Antibody Fv variants against a bacterial polymerase beta nucleotidyltransferase domain-containing protein

Target sequence: MRALKRETILEEVKRIVLSYLQDIDATVYLFGSWARGRERATSDIDVAVAYSVPLPKGTLSRIRMALEESNIPYRVEVVDLTHSDEVFRQKVKQEGIIWKG

Starting heavy and light chains, each numbered sequentially: VH: EVQLQESGPSLVKPSQTLSLTCSVTGDSISSYFWSWIRKFPGNKLEYMGYIAVTGSTFYHPSLKSRISITRDTSKNQYYLQLNSVTTEDTATYYCARLSSGYWGQGTSVTVSS VL: DIVLTQSPATLSVTPGDSVSLSCRASQSVYQYLHWYQQKSHESPRLLIKYASRLASGIPSRFSGSGSGTDFTLSINSVETEDFGMYFCQQNWELLYTFGGGTKLEIK

Predicted complex (target, then binder):
């Protein structure tokens, strides 16, 4: 009965996230279980955003709200990678899938 | 090539509703933010608001009680509705995809008895 | 609201002159400041994005500089096609605002 494929779900998450970052100098990663292909039915989709110049005011909040309003059947966690600890940041950069460079 | 074109009435009476259409060609409106901007006599530009990829909207706080931005993705069009207009709403109205710097040619609207 | 104040209001020059146009923001907008050109009866044309990035198709005689609150648009060797209105615009906040404009006119 489930009609949506993994690829379709990730494409919609990517489309929504990147629409808020169009023409903004930021890097976006998919990481976590969905990046490794090991997601379960309850797994959050993990997205990280890294930037060297502050994002426009409220950007991450608007992305989170847009994902909550969408038809995506999973919780999507959007992580501010720039303000994460260095160990976590390096892990995401090494293991994540780049959605925007 | 992406093109935007405004259409609608050039004259609207006070207290009526101004309704404008932006027709978009060359790309799908479901993938971007789409804005309305107006230019008053005297060259002052005012951002009115947008409709986002998801259909969510943002409106200028001073217009929030009387503005509506909607879309029809099957027609590749989005719309401005401004209720209860006064002569202070006389302006040239533009639709735009600001992230890419694409603007329509503008449509002049006069609010007059 | 973030107020953008442009100066001078009018700048009269001869083709070949080099000019600088100023935009000052009432609070920091970081690099989120853009420049547009608008000629009579035309739509705004994006010139400079993010303070200093030349938009696609814009001649290299245009350049932008600044960050935070003080921004400059420079035109090196003005050409006859450059006369018109110039606006700055910020998108640091959701409520985007525009400057009042500088008119560049022939002397």
């Amino acid at each position: 009965m489930r009609a949506l494929k993994r690829e379709t779900i990730l494409e919609e998450v990517k489309r929504i996230v990147l629409s808020y970052l169009q023409d903004i100098d930021a890097t976006v990663y998919l990481f976590g279980s969905w990046a490794r292909g090991r997601e379960r039915a309850t797994s959050d989709i993990d997205v990280a955003v890294a930037y060297s110049v502050p994002l426009p005011k409220g950007t991450l909040s608007r992305i989170r709200m847009a994902l909550e309003e969408s038809n995506i059947p999973y919780r999507v966690e959007v992580v501010d990678l720039t303000h994460s600890d260095e160990v976590f940041r390096q892990k995401v950069k090494q293991e994540g899938i780049i959605w925007k460079g | 090539e992406v093109q935007l074109q405004e259409s609608g009435p050039s004259l609207v009476k006070p207290s009526q509703t101004l309704s404008l259409t932006c027709s978009v060609t060359g790309d799908s409106i479901s993938s971007y933010f789409w804005s309305w901007i107006r230019k008053f006599p005297g060259n002052k530009l005012e951002y009115m608001g947008y409709i986002a990829v998801t259909g969510s909207t943002f409106y200028h706080p001073s217009l929030k009680s009387r503005i509506s931005i909607t879309r029809d993705t099957s027609k590749n069009q989005y719309y401005l509705q401004l209720n209860s207009v006064t002569t202070e709403d006389t302006a040239t109205y533009y639709c735009a995809r600001l992230s890419s710097g694409y603007w329509g040619q503008g449509t002049s609207v006069t609010v007059s008895s | 609201d973030i107020v953008l104040t442009q100066s001078p209001a009018t700048l009269s020059v001869t083709p070949g002159d080099s000019v600088s146009l100023s935009c000052r923001a009432s609070q920091s907008v970081y690099q989120y400041l853009h420049w547009y050109q608008q000629k009579s009866h035309e739509s705004p044309r994006l010139l400079i994005k993010y303070a200093s990035r030349l938009a696609s198709g814009i001649p290299s005689r245009f350049s932008g500089s600044g960050s935070g609150t003080d921004f400059t648009l420079s035109i090196n060797s003005v050409e006859t096609e450059d006369f018109g209105m110039y606006f700055c615009q910020q998108n640091w906040e959701l409520l985007y605002t525009f400057g009042g404009g500088t008119k560049l006119e022939i002397k």

All structures and binding effects here are computed estimates that would need checking by experiment.

Variant 1. Heavy serine 99 was changed to arginine in CDR-H3, where the serine rested against target Gln22. In the predictions, the replacement appeared to compromise binding severely. No reliable complex emerged, perhaps because a long, positive side chain did not suit the space the serine had occupied. The starting design was kept.

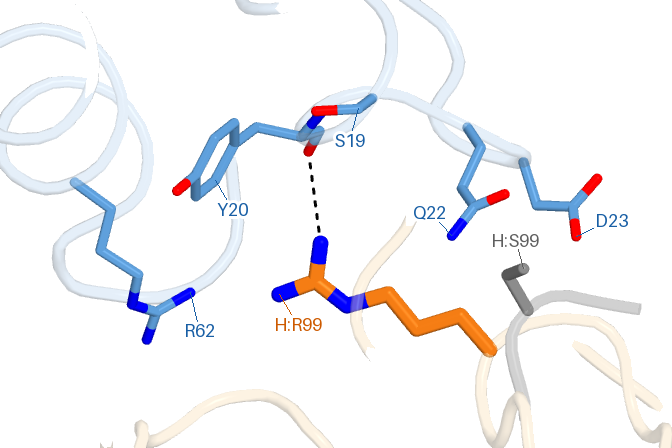
Heavy serine 99 (gray) to arginine (orange), with target Ser19, Tyr20, Gln22, Asp23 and Arg62 (blue). Here and below, any dashes link polar atoms that lie close in one sampled model; the text follows the consensus of the predictions, so the two can differ.

Variant 2. Heavy phenylalanine 33, which lay against target Ser19 and Tyr20 from CDR-H1, was changed to tryptophan. The variant's predicted binding fell far short of the best design so far. Its placement on the target was uncertain, suggesting too little room for the larger ring system beside this helix. Phenylalanine stayed.

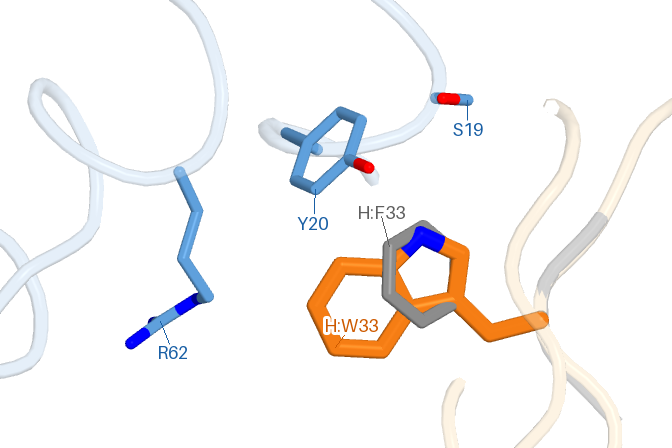
Heavy phenylalanine 33 to tryptophan, with target Ser19, Tyr20 and Arg62.

Variant 3. Heavy tyrosine 32 was changed to lysine, and light tyrosine 50 to arginine. The first, in CDR-H1, had touched target Gln22, while the second, in CDR-L2, had leaned on target Asp23 and hydrogen-bonded to its backbone. In summary, the pair was a large predicted setback and was dropped. No dependable binding arrangement was found. Trading rings for flexible, charged chains may have spoiled the fit, but neither replacement could be blamed individually.

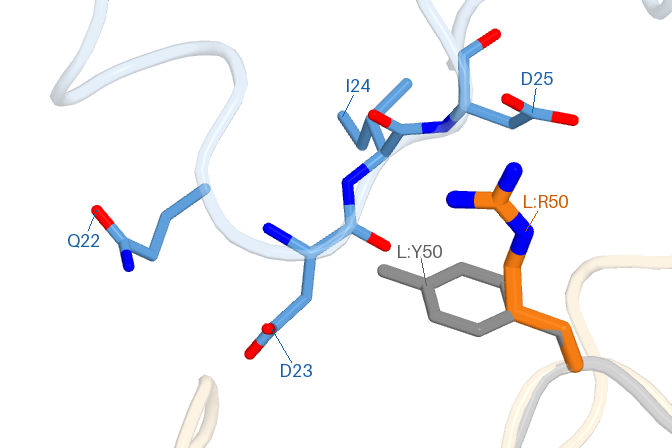
Light tyrosine 50 to arginine, overlaid on the earlier design's pose, with target Gln22, Asp23, Ile24 and Asp25.

Variant 4. Heavy serine 99, next to target Gln22, was changed to aspartate. This appeared to boost modelled binding, and the variant became the best design so far. Asp99 only grazed target Asp23. Light Glu93 settled against target Lys57, while light Arg53 lost its salt bridge to target Asp25. These shifts did not clearly explain the gain, though the contrast with arginine suggested a preference for a short or acidic side chain.

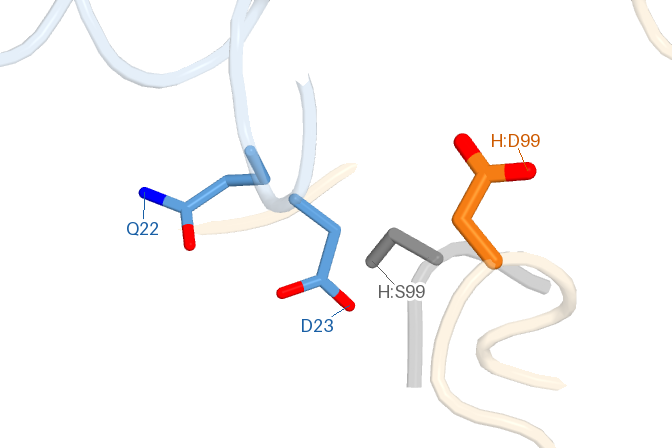
Heavy serine 99 to aspartate, with target Gln22 and Asp23.

Variant 5. Heavy tyrosine 32, now only brushing target Gln22, was changed to glutamine. The variant's computed binding paralleled that of the best design so far. The new amide hydrogen-bonded to target Gln22, but such a bond may do little more than replace bonds to water. Tyrosine was retained.

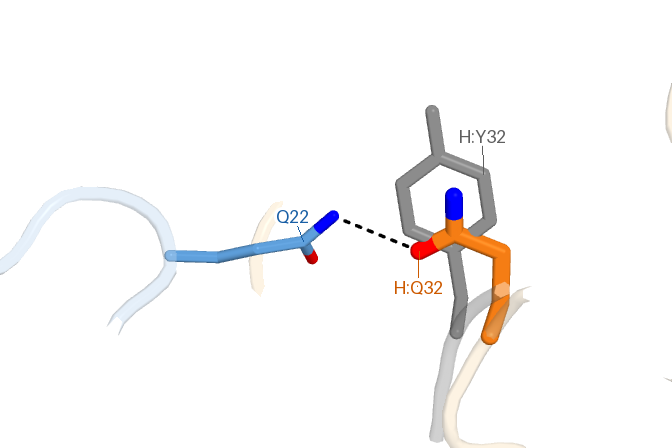
Heavy tyrosine 32 to glutamine, with target Gln22.

Variant 6. Light tyrosine 50 was changed to histidine, at the position that contacted target Asp23 and hydrogen-bonded to its backbone. The predicted result was an improvement, and the replacement was carried forward. His50 stayed against target Asp23, without the hydrogen bond in this model. A smaller polar ring may have fitted the acidic loop better, although the contacts alone did not show why.

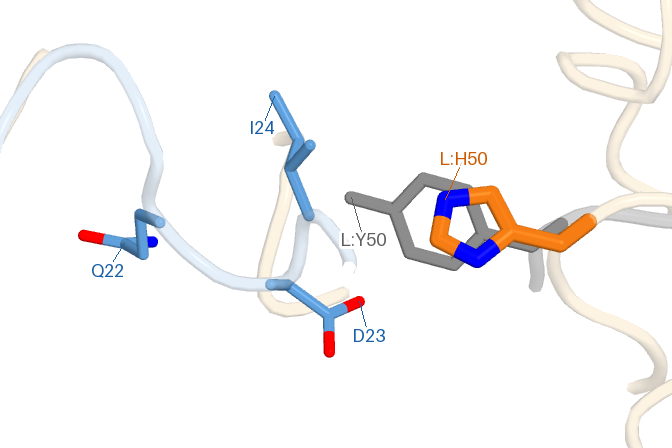
Light tyrosine 50 to histidine, with target Gln22, Asp23 and Ile24.

Variant 7. Heavy serine 30 in CDR-H1, whose backbone hydrogen-bonded to target Arg15, was changed to asparagine. By the calculation, this appeared to weaken binding, so serine stayed. Asn30 made the same backbone bond, leaving the loss unexplained by the contacts.

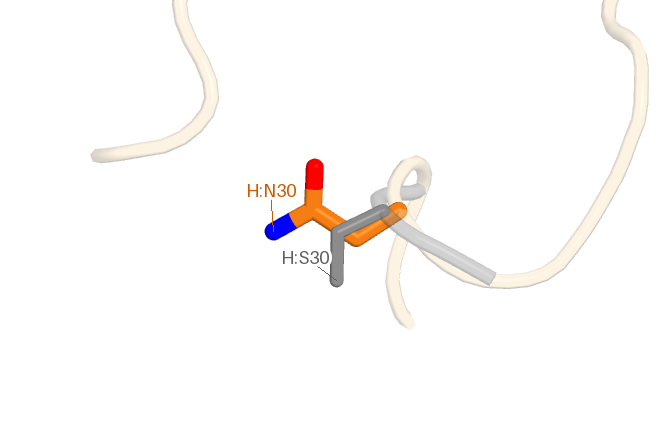
Heavy serine 30 to asparagine, with no target residue near enough to be drawn.

Variant 8. Heavy tyrosine 32 was changed to arginine, and heavy serine 56 to tyrosine. The former had rested on target Gln22, and the latter, in CDR-H2, had hydrogen-bonded to target Glu69. Predicted binding underperformed the best design so far by a wide margin, and neither replacement was kept. Arg32 touched and hydrogen-bonded to target Gln22, while Tyr56 gave up Glu69 and met target Met65. The lost bond, the added bulk or the new charge could each have contributed.

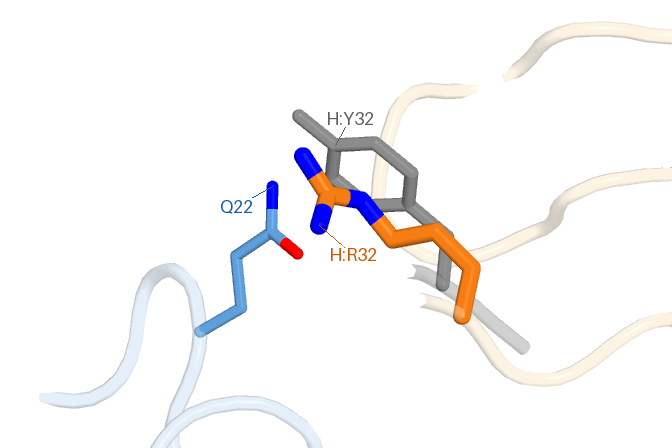
Heavy tyrosine 32 to arginine, with target Gln22.

Variant 9. Light tyrosine 32 in CDR-L1 was changed to leucine. Its ring had lain along target Pro54, Leu55 and Pro56, and it had hydrogen-bonded to the Pro54 backbone. This amounted to a major computed setback, and tyrosine stayed. Leucine reached only Pro56. Light His50 also lost target Asp23, light Trp92 lost target Pro54, and heavy Thr54 shifted from target Ile16 to Ala66. Aromatic rings stack well on prolines, so the tyrosine's flat face and hydroxyl probably helped seat the whole antibody.

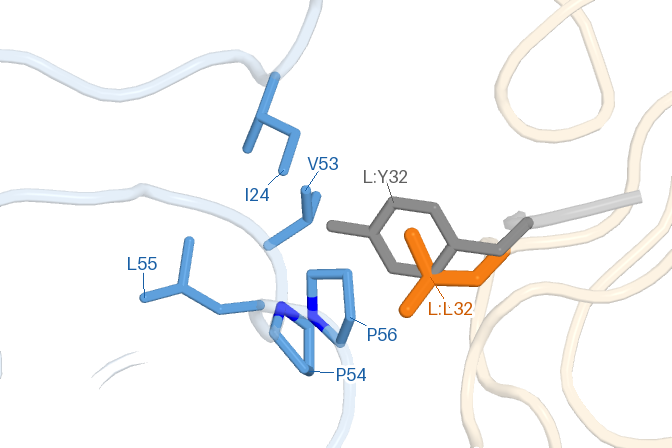
Light tyrosine 32 to leucine, with target Ile24, Val53, Pro54, Leu55 and Pro56.

Variant 10. Heavy phenylalanine 33, in contact with target Ser19 and Tyr20, was changed to isoleucine. The replacement appeared to strengthen predicted binding and joined the best design so far. Ile33 touched Tyr20 alone, and heavy Thr54 gained contact with target Ala66. Together with the tryptophan result, this suggested that a compact hydrophobic side chain let the heavy chain sit more comfortably against the target's helices.

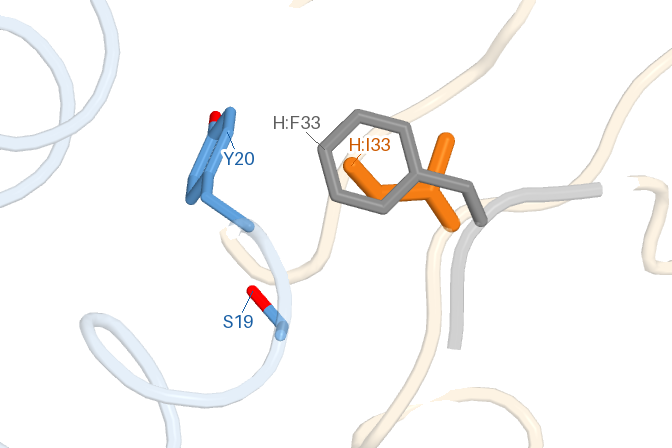
Heavy phenylalanine 33 to isoleucine, with target Ser19 and Tyr20.

Variant 11. Heavy threonine 54, which sat against target Ile16 and Ala66 from CDR-H2, was changed to valine. Modelled binding roughly matched the best design so far, and the replacement was not adopted. Valine kept those neighbors and also reached target Ser70. The two side chains are nearly the same shape, so the threonine hydroxyl seemed to matter little.

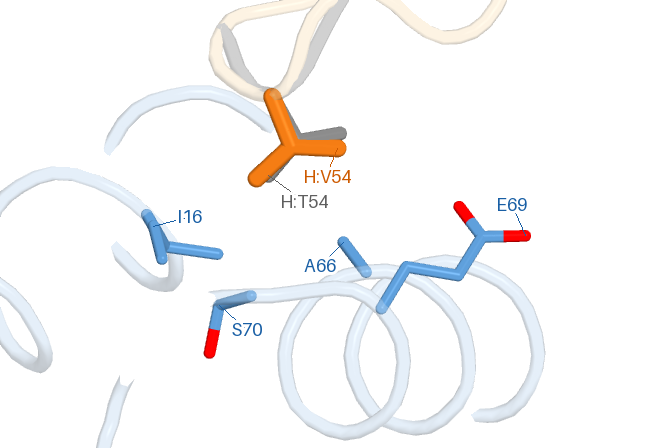
Heavy threonine 54 to valine, with target Ile16, Ala66, Glu69 and Ser70.

Variant 12. Heavy threonine 54 was again changed to valine, now along with light asparagine 91 to glutamine. The threonine had contacted target Ile16 and Ala66, and the asparagine, in CDR-L3, had only skimmed target Pro56. Taken together, they were a predicted improvement, and both were carried forward. Each new residue kept its predecessor's contacts, while light His50 gained target Ile24. Since valine alone had been neutral, the benefit probably came from Gln91 or from the combination, perhaps through a small adjustment of neighboring loops.

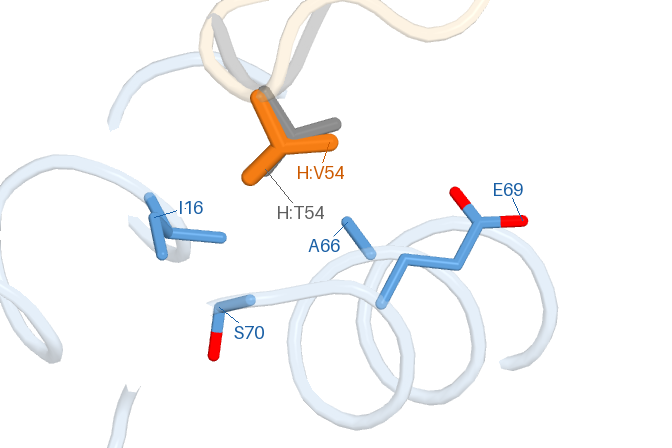
Heavy threonine 54 to valine, with target Ile16, Ala66, Glu69 and Ser70.

Variant 13. Light lysine 49, a framework residue lying against target Asp23 and salt-bridged to it, was changed to arginine. In the model, this appeared neutral for binding. Arginine preserved both the contact and the salt bridge, suggesting that either positive side chain could serve. Lysine was kept.

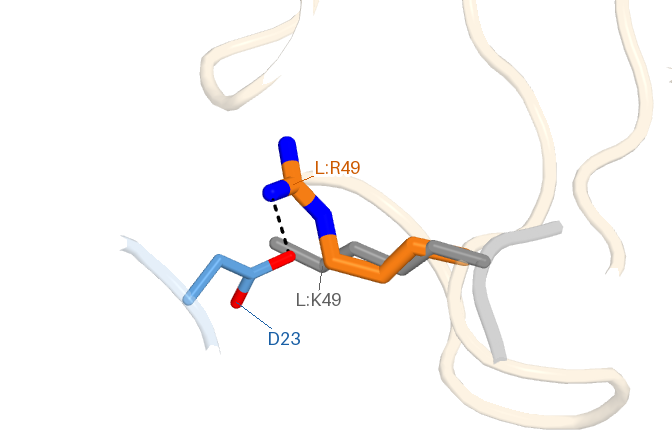
Light lysine 49 to arginine, with target Asp23.

Variant 14. Light glutamate 93 in CDR-L3, which ran alongside target Lys57 and formed a salt bridge with it, was changed to lysine. The variant's expected binding was level with the best design so far, so glutamate stayed. Lys93 lost the salt bridge but remained against target Lys57. Tolerance of a charge reversal implied that the ion pair contributed little, possibly because water screened it.

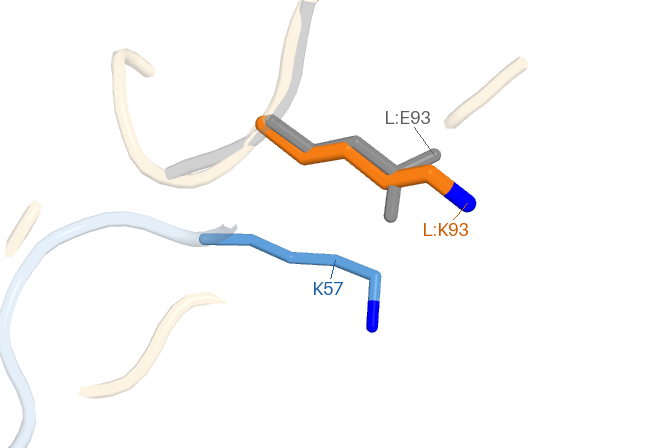
Light glutamate 93 to lysine, with target Lys57.

Variant 15. Heavy tyrosine 50 was changed to phenylalanine, and light leucine 94 to glycine. The tyrosine, in CDR-H2, had scarcely reached target Arg62, whereas the leucine, in CDR-L3, had pressed against it. The computed outcome was a setback, and both were discarded. Phe50 now lay against target Arg62, and Gly94 hardly met it. Losing the leucine's bulk or loosening its loop could have been costly, but the missing tyrosine hydroxyl could not be ruled out.

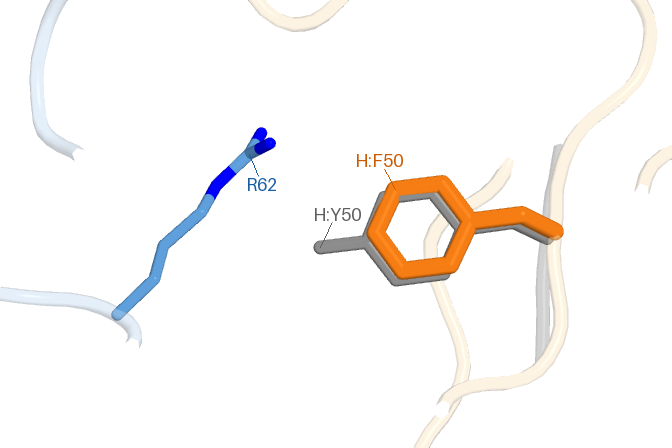
Heavy tyrosine 50 to phenylalanine, with target Arg62.

Variant 16. Light tyrosine 32 was changed to lysine. By now the tyrosine contacted target Ile24 as well as Pro54, Leu55 and Pro56, and still hydrogen-bonded to the Pro54 backbone. The replacement appeared to damage predicted binding badly and was not kept. The complex could not be modelled with confidence. Like leucine, lysine lacked the ring and hydroxyl, and it probably also put a charge against a largely nonpolar patch.

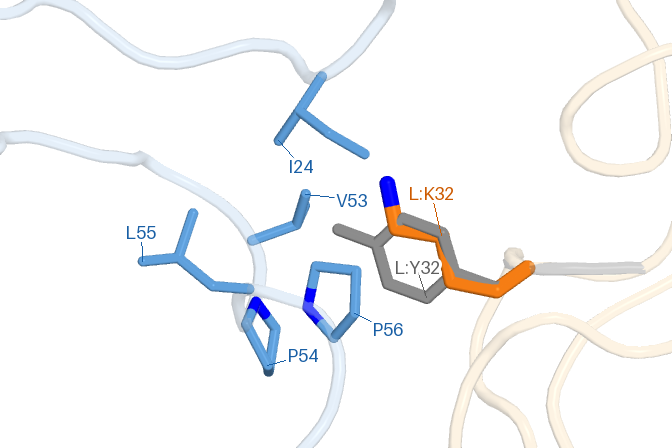
Light tyrosine 32 to lysine, overlaid on the earlier design's pose, with target Ile24, Val53, Pro54, Leu55 and Pro56.

The best design overall was variant 12, carrying heavy Ile33, Val54 and Asp99 with light His50 and Gln91. It was predicted to bind far better than the starting design, and its interface was modelled with confidence.

Final sequences: VH: EVQLQESGPSLVKPSQTLSLTCSVTGDSISSYIWSWIRKFPGNKLEYMGYIAVVGSTFYHPSLKSRISITRDTSKNQYYLQLNSVTTEDTATYYCARLDSGYWGQGTSVTVSS VL: DIVLTQSPATLSVTPGDSVSLSCRASQSVYQYLHWYQQKSHESPRLLIKHASRLASGIPSRFSGSGSGTDFTLSINSVETEDFGMYFCQQQWELLYTFGGGTKLEIK

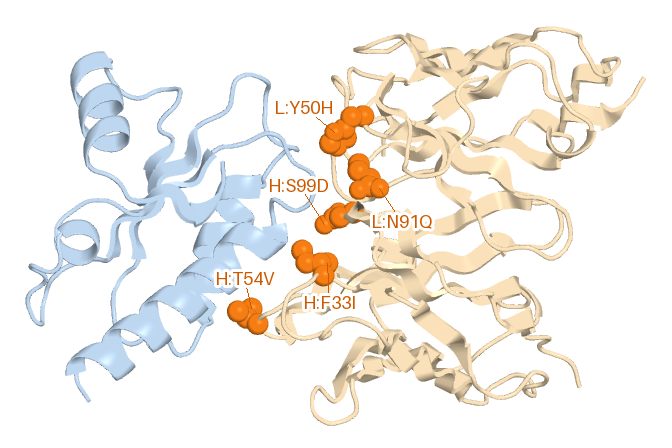
The final complex, with the target pale blue, the binder pale orange and side chains that differ from the start as orange spheres.

Along the target's Pro54 to Lys57 loop, the predictions favored keeping light Tyr32, with its aromatic face and its hydrogen bond to the target backbone. Light Tyr30 and Trp92 also covered this loop but were never varied. Against the helical surface of target Ile16, Tyr20 and Ala66, they favored compact side chains: isoleucine at heavy 33, and valine or threonine at heavy 54. Around target Gln22 to Ile24, they favored aspartate at heavy 99 and histidine at light 50, which hydrogen-bonded to the Asp23 backbone in the final model. Either lysine or arginine at light 49 could pair with target Asp23. Glutamine at light 91 was favored alongside heavy Val54.

The predictions argued against tryptophan at heavy 33, arginine at heavy 99, asparagine at heavy 30, and leucine or lysine at light 32. Evidence against basic residues at heavy 32, arginine at light 50, tyrosine at heavy 56, phenylalanine at heavy 50 and glycine at light 94 was less certain, since each was tried only in a pair. Adding a hydrogen bond at heavy 32 or removing the salt bridge at light 93 changed little, so the predictions seemed to favor well-matched side-chain shapes over additional polar contacts.